Client: The target is an immunity protein 35 domain-containing protein from Catenulispora sp.: MPLETALPLDPAAPAAVLPPGAERESVLSYLRSAAQILITTAKAPDVFAAEAGDIVPMGLRSDGAWVWTDAHGYYLDRYGIVTDQAFLEHIRRREYVCAQLDTEACAAVLDQFYTAGEAI

The binder is a nanobody, numbered sequentially along its chain: QVQLVESGGGLVQAGDSLRLSCAASGLTGRIHRMGWFRQAPGREREFVASINDGGTTSYGTDSVKGRFAISRDNAKNTMYLQMNSLKPEDTAVYYCAAIVLDEDGLFYQYWGQGTQVTVSS

In silico complex, binder last:
């Protein structure tokens, strides 16, 4: 299956908001339970609170079909922001059940992600 | 602590060659992939080349293909970038990156601090 990368927050674009409630909690659990395909201690500033310093985590996660950063969970948790509607629809089609990857599958996703030219 | 140290940068004239090195130390596991990236002033960081633990290489756009060659010495945990026929457009800070698979099956990314390459006409 082709690998998709969830779009990052674009501060110049309108942000969709997922209101507090059961769906936000289920999506957050999905984003945060997935395999960590790449771990880094690097952090980014919060685009809405840059004075707080570099507090946004930037590790990579995957369910085998999509790759996203821990920043997606951060912005959803703090602001309710969803940055990629197709990714949200993917999670909905999965009924909020995140596929888990073993080390071999994580390596395969990493190689595919890196070949697409993404630098983190 | 894992550290990546670049060396081999400097000031050269157009048409010259340079060889960059990236030495890894403090490893907690096996290097899964290493690569070179570059960033010129006012531009976004650009992928240059990578090599995986099986020796398979990948190169960025046509601007570097055929002029640059990546290689690695597994015994020394060192990666090299041979840069031939250098052009002023190659002027940038060159960064080494590595992905390390630790003993617990987790993949960690590390970056070097960068080495300056300046190509004058």

How does it sit?

Consultant: Nothing here has been made or measured; all structures and binding effects are predictions. The binder's CDR3 pairs backbones with the target's Ile39 strand through Phe107 and Gln109, while Ile99 and Phe107 lie against the target's Leu38 and neighboring helix. In CDR1, His32 hydrogen-bonds to that helix's Asp111, and Arg33 forms a salt bridge with it. The best design so far is our reference.

Client: How does binding shift, if at all, with Gly105Thr in CDR3?

Consultant: It is predicted to shift downward. Glycine's backbone hydrogen-bonds to the target's Thr103, which threonine only grazes. A branched side chain may restrict the loop's shape.

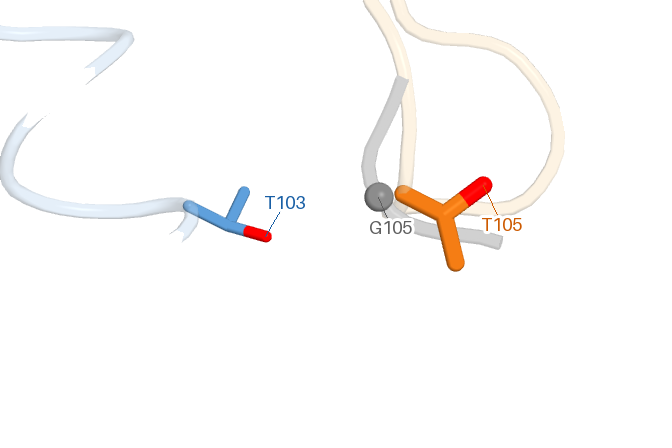
Gly105Thr beside target Thr103, with the old side chain gray, the new one orange and target residues blue. These views use one predicted model apiece and draw its polar contacts as dashes; the text follows the consensus of the predictions, so the two can differ.

Client: Is His32Tyr + Ala97Lys enhancing, neutral or detrimental?

Consultant: Enhancing, by prediction, so this becomes the reference. Tyr32 keeps the hydrogen bond to the target's Asp111 and adds packing against it and Leu110. In CDR3, Ala97 has no lasting contact, whereas the longer lysine hydrogen-bonds to the target's Tyr114 and Ile120 backbone. Either mutation could be responsible.

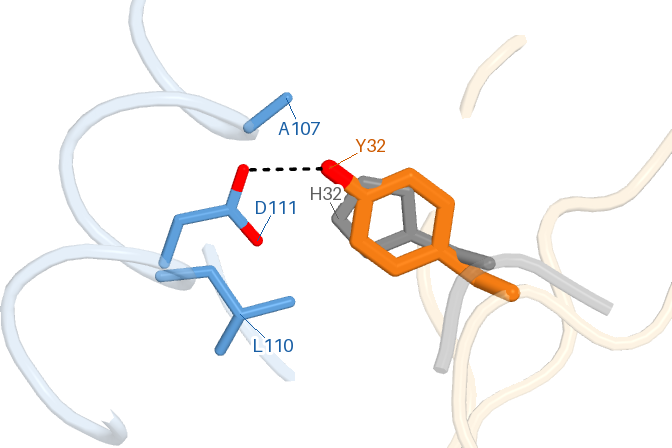
His32Tyr with target Ala107, Leu110 and Asp111.

Client: Does Leu106Ile + Tyr108Leu compromise recognition?

Consultant: Yes, predicted recognition suffers. Both CDR3 positions still rest on the target's Ile39, but the binder's Ile99 loses the target's Leu110, perhaps through a small loop adjustment.

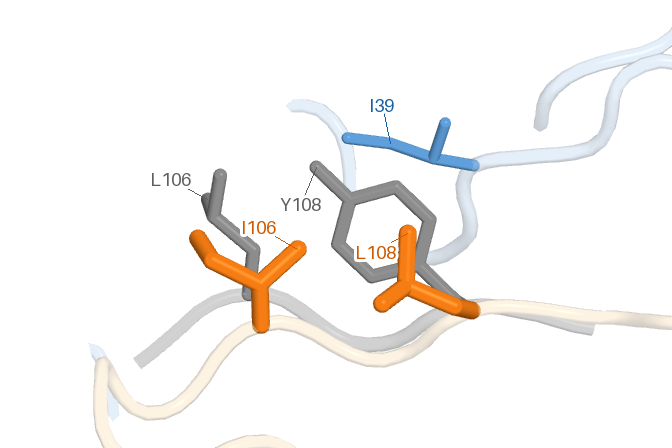
Leu106Ile + Tyr108Leu around target Ile39.

Client: Does binding move with Glu103Gly?

Consultant: Predicted binding stays about level, so the reference stands. Neither side chain at this CDR3 position holds a contact, and extra packing by the binder's Tyr32 and Phe107 brings no clear benefit.

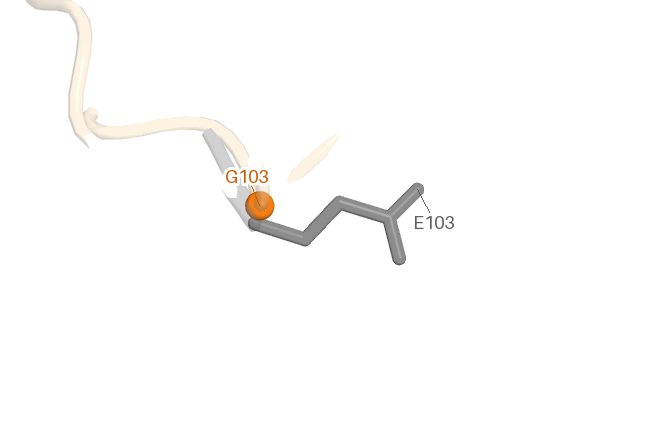
Glu103Gly, with no target residue close enough to draw.

Client: How would you classify Gly105Ala + Phe107Glu?

Consultant: As strongly detrimental, with no reliable pose predicted. Phe107 normally nestles among the target's Leu38, Cys106, Ala107 and Leu110. A charge probably suits that nonpolar pocket poorly, though the glycine is lost too.

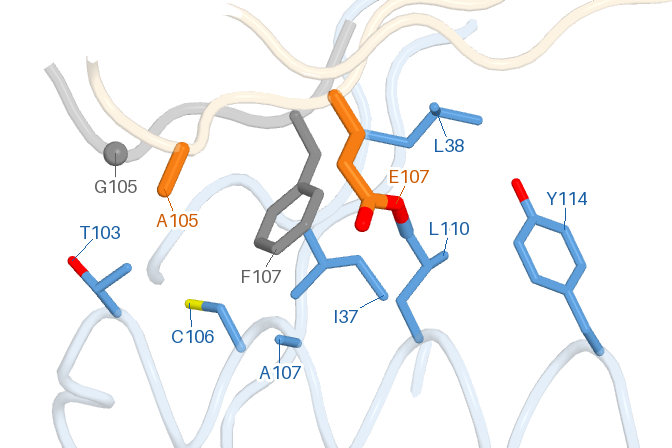
Gly105Ala + Phe107Glu with target Leu38, Thr103, Cys106, Ala107 and Leu110.

Client: Does Ile99Trp + Phe107Met impair recognition?

Consultant: Yes, severely in the predictions, which again settle on no pose. Ile99 ordinarily touches the target's Leu38, Leu110 and Tyr114. Tryptophan may crowd them, or flexible methionine may replace the ring poorly.

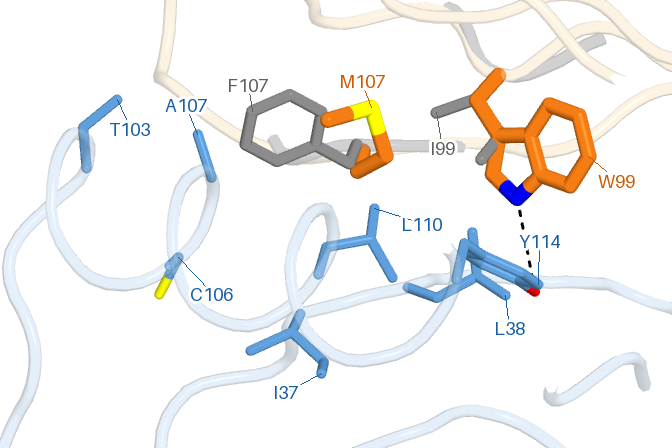
Ile99Trp + Phe107Met with target Leu38, Leu110 and Tyr114.

Client: Which way does binding go with Tyr108Leu + Gln109Leu?

Consultant: Upward, as modelled, and both are carried forward. Leu108 rests on the target's Ile39 as tyrosine did. Leu109 keeps the backbone pairing and the contact with the target's Leu38, and also reaches its Thr40. The binder's Lys97 trades its bond to the target's Tyr114 for a salt bridge with Glu118 and packing on Ile120.

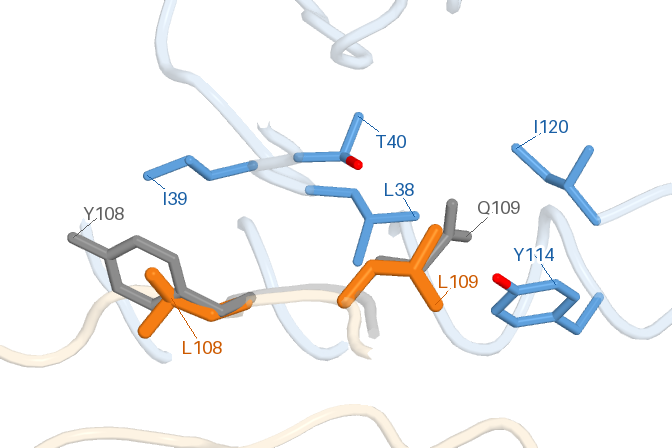
Tyr108Leu + Gln109Leu with target Leu38, Ile39, Thr40 and Ile120.

Client: What is the effect of Tyr32His + Leu108Tyr on affinity?

Consultant: It is predicted to be detrimental. Histidine still hydrogen-bonds to the target's Asp111 but gives up the packing there and on Leu110, while position 108 stays on the target's Ile39. The lost packing is a plausible cause, though this pair cannot prove it.

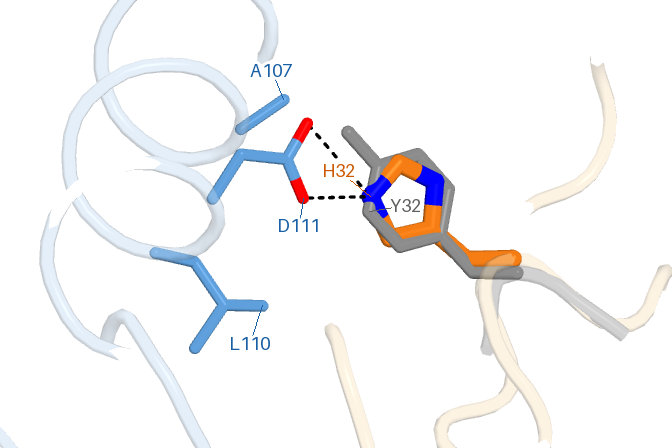
Tyr32His with target Ala107, Leu110 and Asp111.

Client: Does Phe107Tyr compromise recognition?

Consultant: Yes, the predicted loss is large. The backbone pairing and the contact with the target's Leu110 survive, but the ring leaves its Leu38, Thr103, Cys106 and Ala107. The pose moves, and the binder's Arg33 switches from the target's Glu118 to Asp111. The pocket seems to lack room for the hydroxyl.

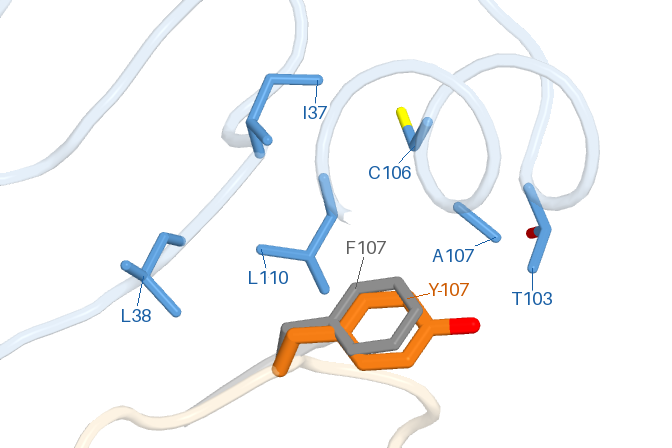
Phe107Tyr with target Leu38, Thr103, Cys106, Ala107 and Leu110.

Client: How does binding respond to Ser50Lys + Gly105Asn?

Consultant: It drops sharply in the predictions. Ser50, in CDR2, hydrogen-bonds to the target's Glu118; lysine only brushes its Tyr114 and Thr115, and the binder's Arg33 loses Glu118 too. Asn105 leans on the target's Thr103 without glycine's backbone bond.

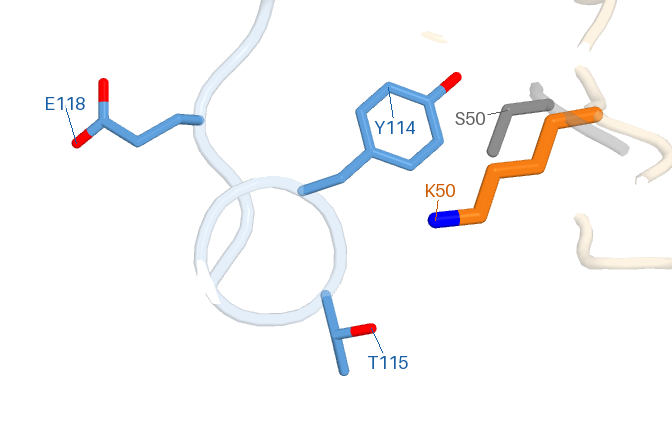
Ser50Lys with target Tyr114, Thr115 and Glu118.

Client: And how does Ser50Lys + Gly105Arg classify?

Consultant: Detrimental by prediction, though less so. Lys50 holds no contact, while Arg105 packs against and hydrogen-bonds to the target's Thr103. That bond may explain why arginine fares better than asparagine alongside the same lysine.

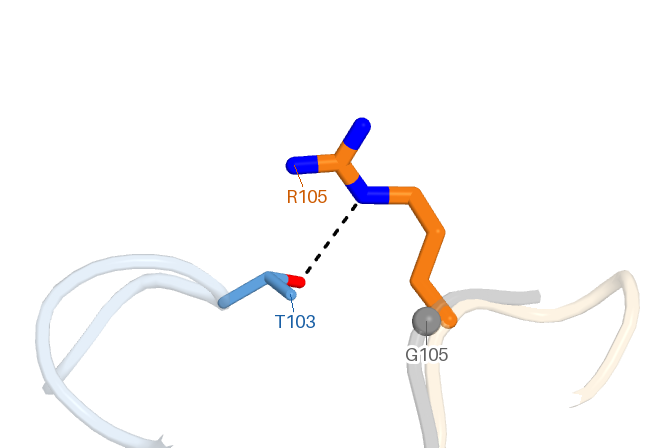
Gly105Arg beside target Thr103.

Client: Does Lys97Phe + Phe107Asn harm recognition?

Consultant: Yes, predicted recognition falls steeply, and no dependable pose emerges. Phenylalanine cannot supply lysine's bonds to the target's Glu118 and Ile120, and asparagine offers the pocket no ring. Either could be the cause.

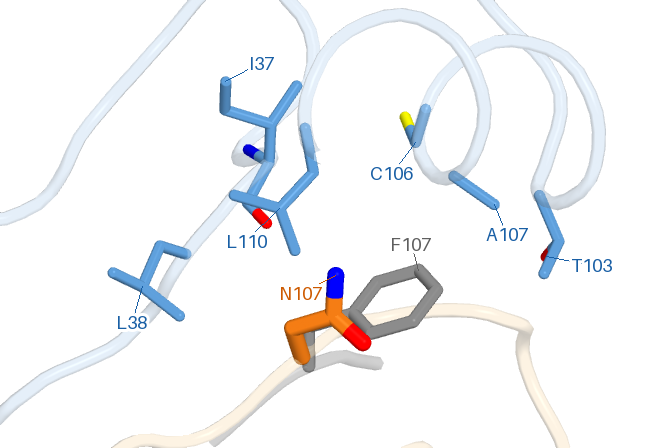
Phe107Asn, laid onto the earlier design's pose, with target Leu38, Cys106, Ala107 and Leu110.

Client: How does binding shift with Phe107His?

Consultant: Strongly upward, as predicted, making this the reference. Histidine keeps the backbone pairing and touches the target's Ala107 and Leu110, but no longer its Leu38, Thr103 or Cys106. The binder's Gly105 loses its bond, yet Tyr32 and Lys97 gain contact with the target's Tyr114, and Leu109 gains a backbone bond to its Thr40. The smaller ring may let the whole binder settle better.

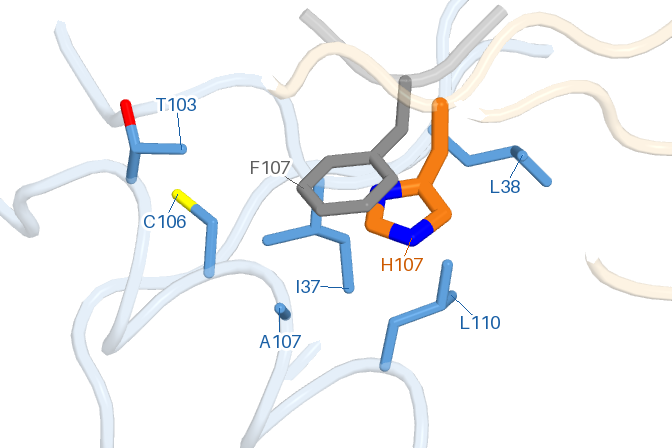
Phe107His with target Leu38, Thr103, Cys106, Ala107 and Leu110.

Client: Is Gly105Ser + Leu108Ser enhancing, neutral or detrimental?

Consultant: It is expected to be highly detrimental. Position 105 only skims the target's Thr103 either way, but Ser108 gives up leucine's packing on its Ile39. The binder's Leu109 also loses the target's Ile120. Uncovering the nonpolar strand may be the main cost.

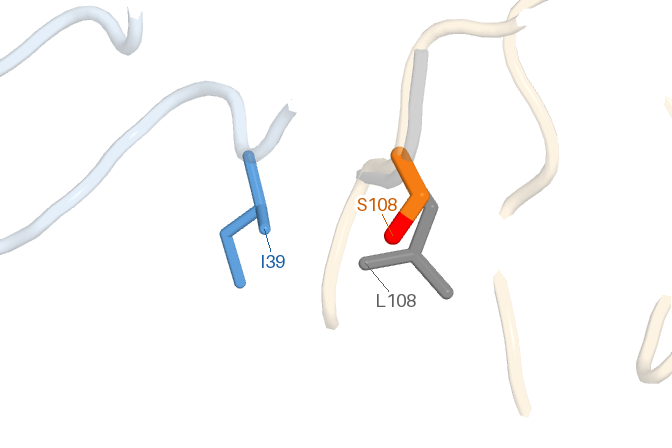
Leu108Ser beside target Ile39.

Client: Does Leu109Gln compromise recognition?

Consultant: Yes, predicted recognition weakens. Glutamine keeps the backbone pairing and still touches the target's Leu38 and Thr40, but loses Ile120 and the backbone bond to Thr40. The binder's Arg33, Phe37 and Phe47 also let go of the target's Glu118. Leucine seems to help hold the strand and the target's tail together.

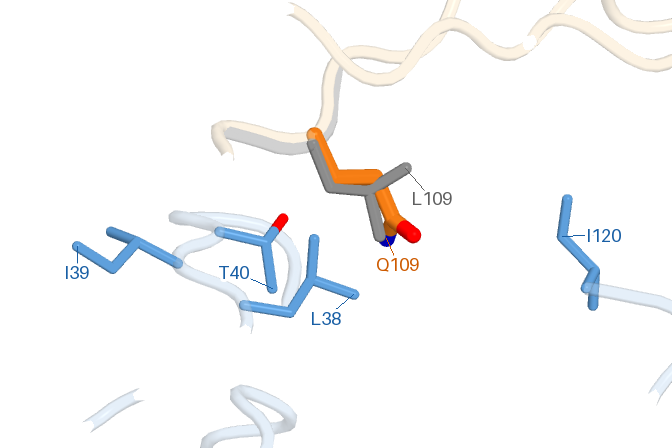
Leu109Gln with target Leu38, Ile39, Thr40 and Ile120.

Client: What happens to binding with Tyr32Glu?

Consultant: It is predicted to fall a long way. Tyrosine lies against the target's Leu110 and Tyr114 and hydrogen-bonds to its Asp111. Glutamate keeps none of this, and Asp111 probably repels it.

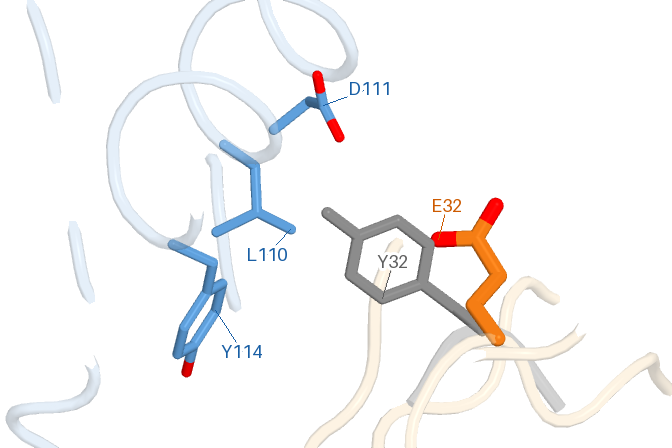
Tyr32Glu with target Leu110, Asp111 and Tyr114.

Client: How would you class Tyr32Leu + Ser50Ala?

Consultant: Detrimental, in the predictions. Leu32 makes no lasting contact, and Ala50 touches the target's Glu118 without serine's hydrogen bond. Each mutation removes a bond to an acidic side chain, so either may matter.

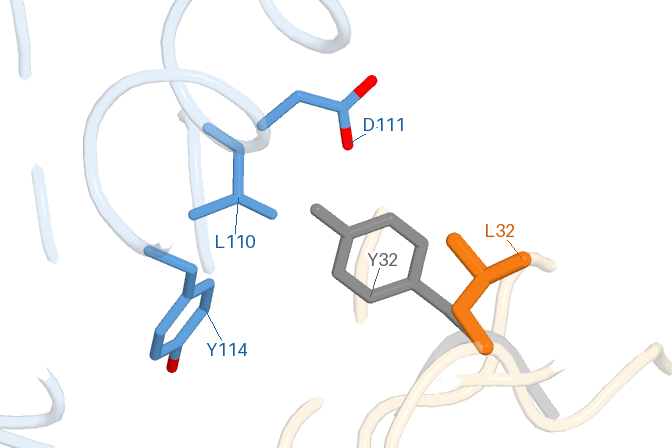
Tyr32Leu with target Leu110, Asp111 and Tyr114.

Client: Which design is best overall?

Consultant: The one carrying His32Tyr + Ala97Lys + Phe107His + Tyr108Leu + Gln109Leu. It is predicted to bind far better than the start, with a confidently modelled interface: QVQLVESGGGLVQAGDSLRLSCAASGLTGRIYRMGWFRQAPGREREFVASINDGGTTSYGTDSVKGRFAISRDNAKNTMYLQMNSLKPEDTAVYYCKAIVLDEDGLHLLYWGQGTQVTVSS

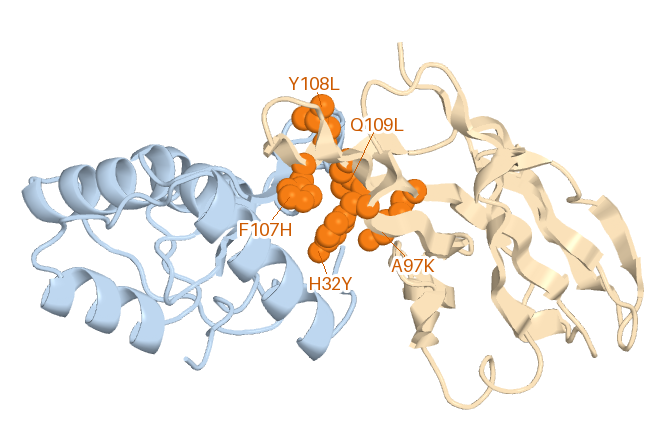
The final complex, target pale blue and binder pale orange, with side chains that differ from the start as orange spheres.

Client: What does this target want from a binder?

Consultant: Along the target's Ile39 strand, the predictions favor backbone pairing from binder positions 107 and 109, with nonpolar side chains at 106, 108 and 109. Against its helix, they favor a compact ring at 107, histidine above all, isoleucine at 99, and tyrosine at 32 to combine packing with a bond to the target's Asp111. Around the target's Glu118 and the tail beyond, they favor the binder's positive Arg33 and Lys97, a small hydrogen-bonding Ser50, and packing from framework Phe37 and Phe47.

They disfavor tyrosine at binder position 107, an acid at 32, glutamine at 109 and threonine in place of Gly105. Ringless residues at 107, tryptophan at 99, lysine at 50 and serine at 108 also look risky, though that evidence comes only from paired mutations.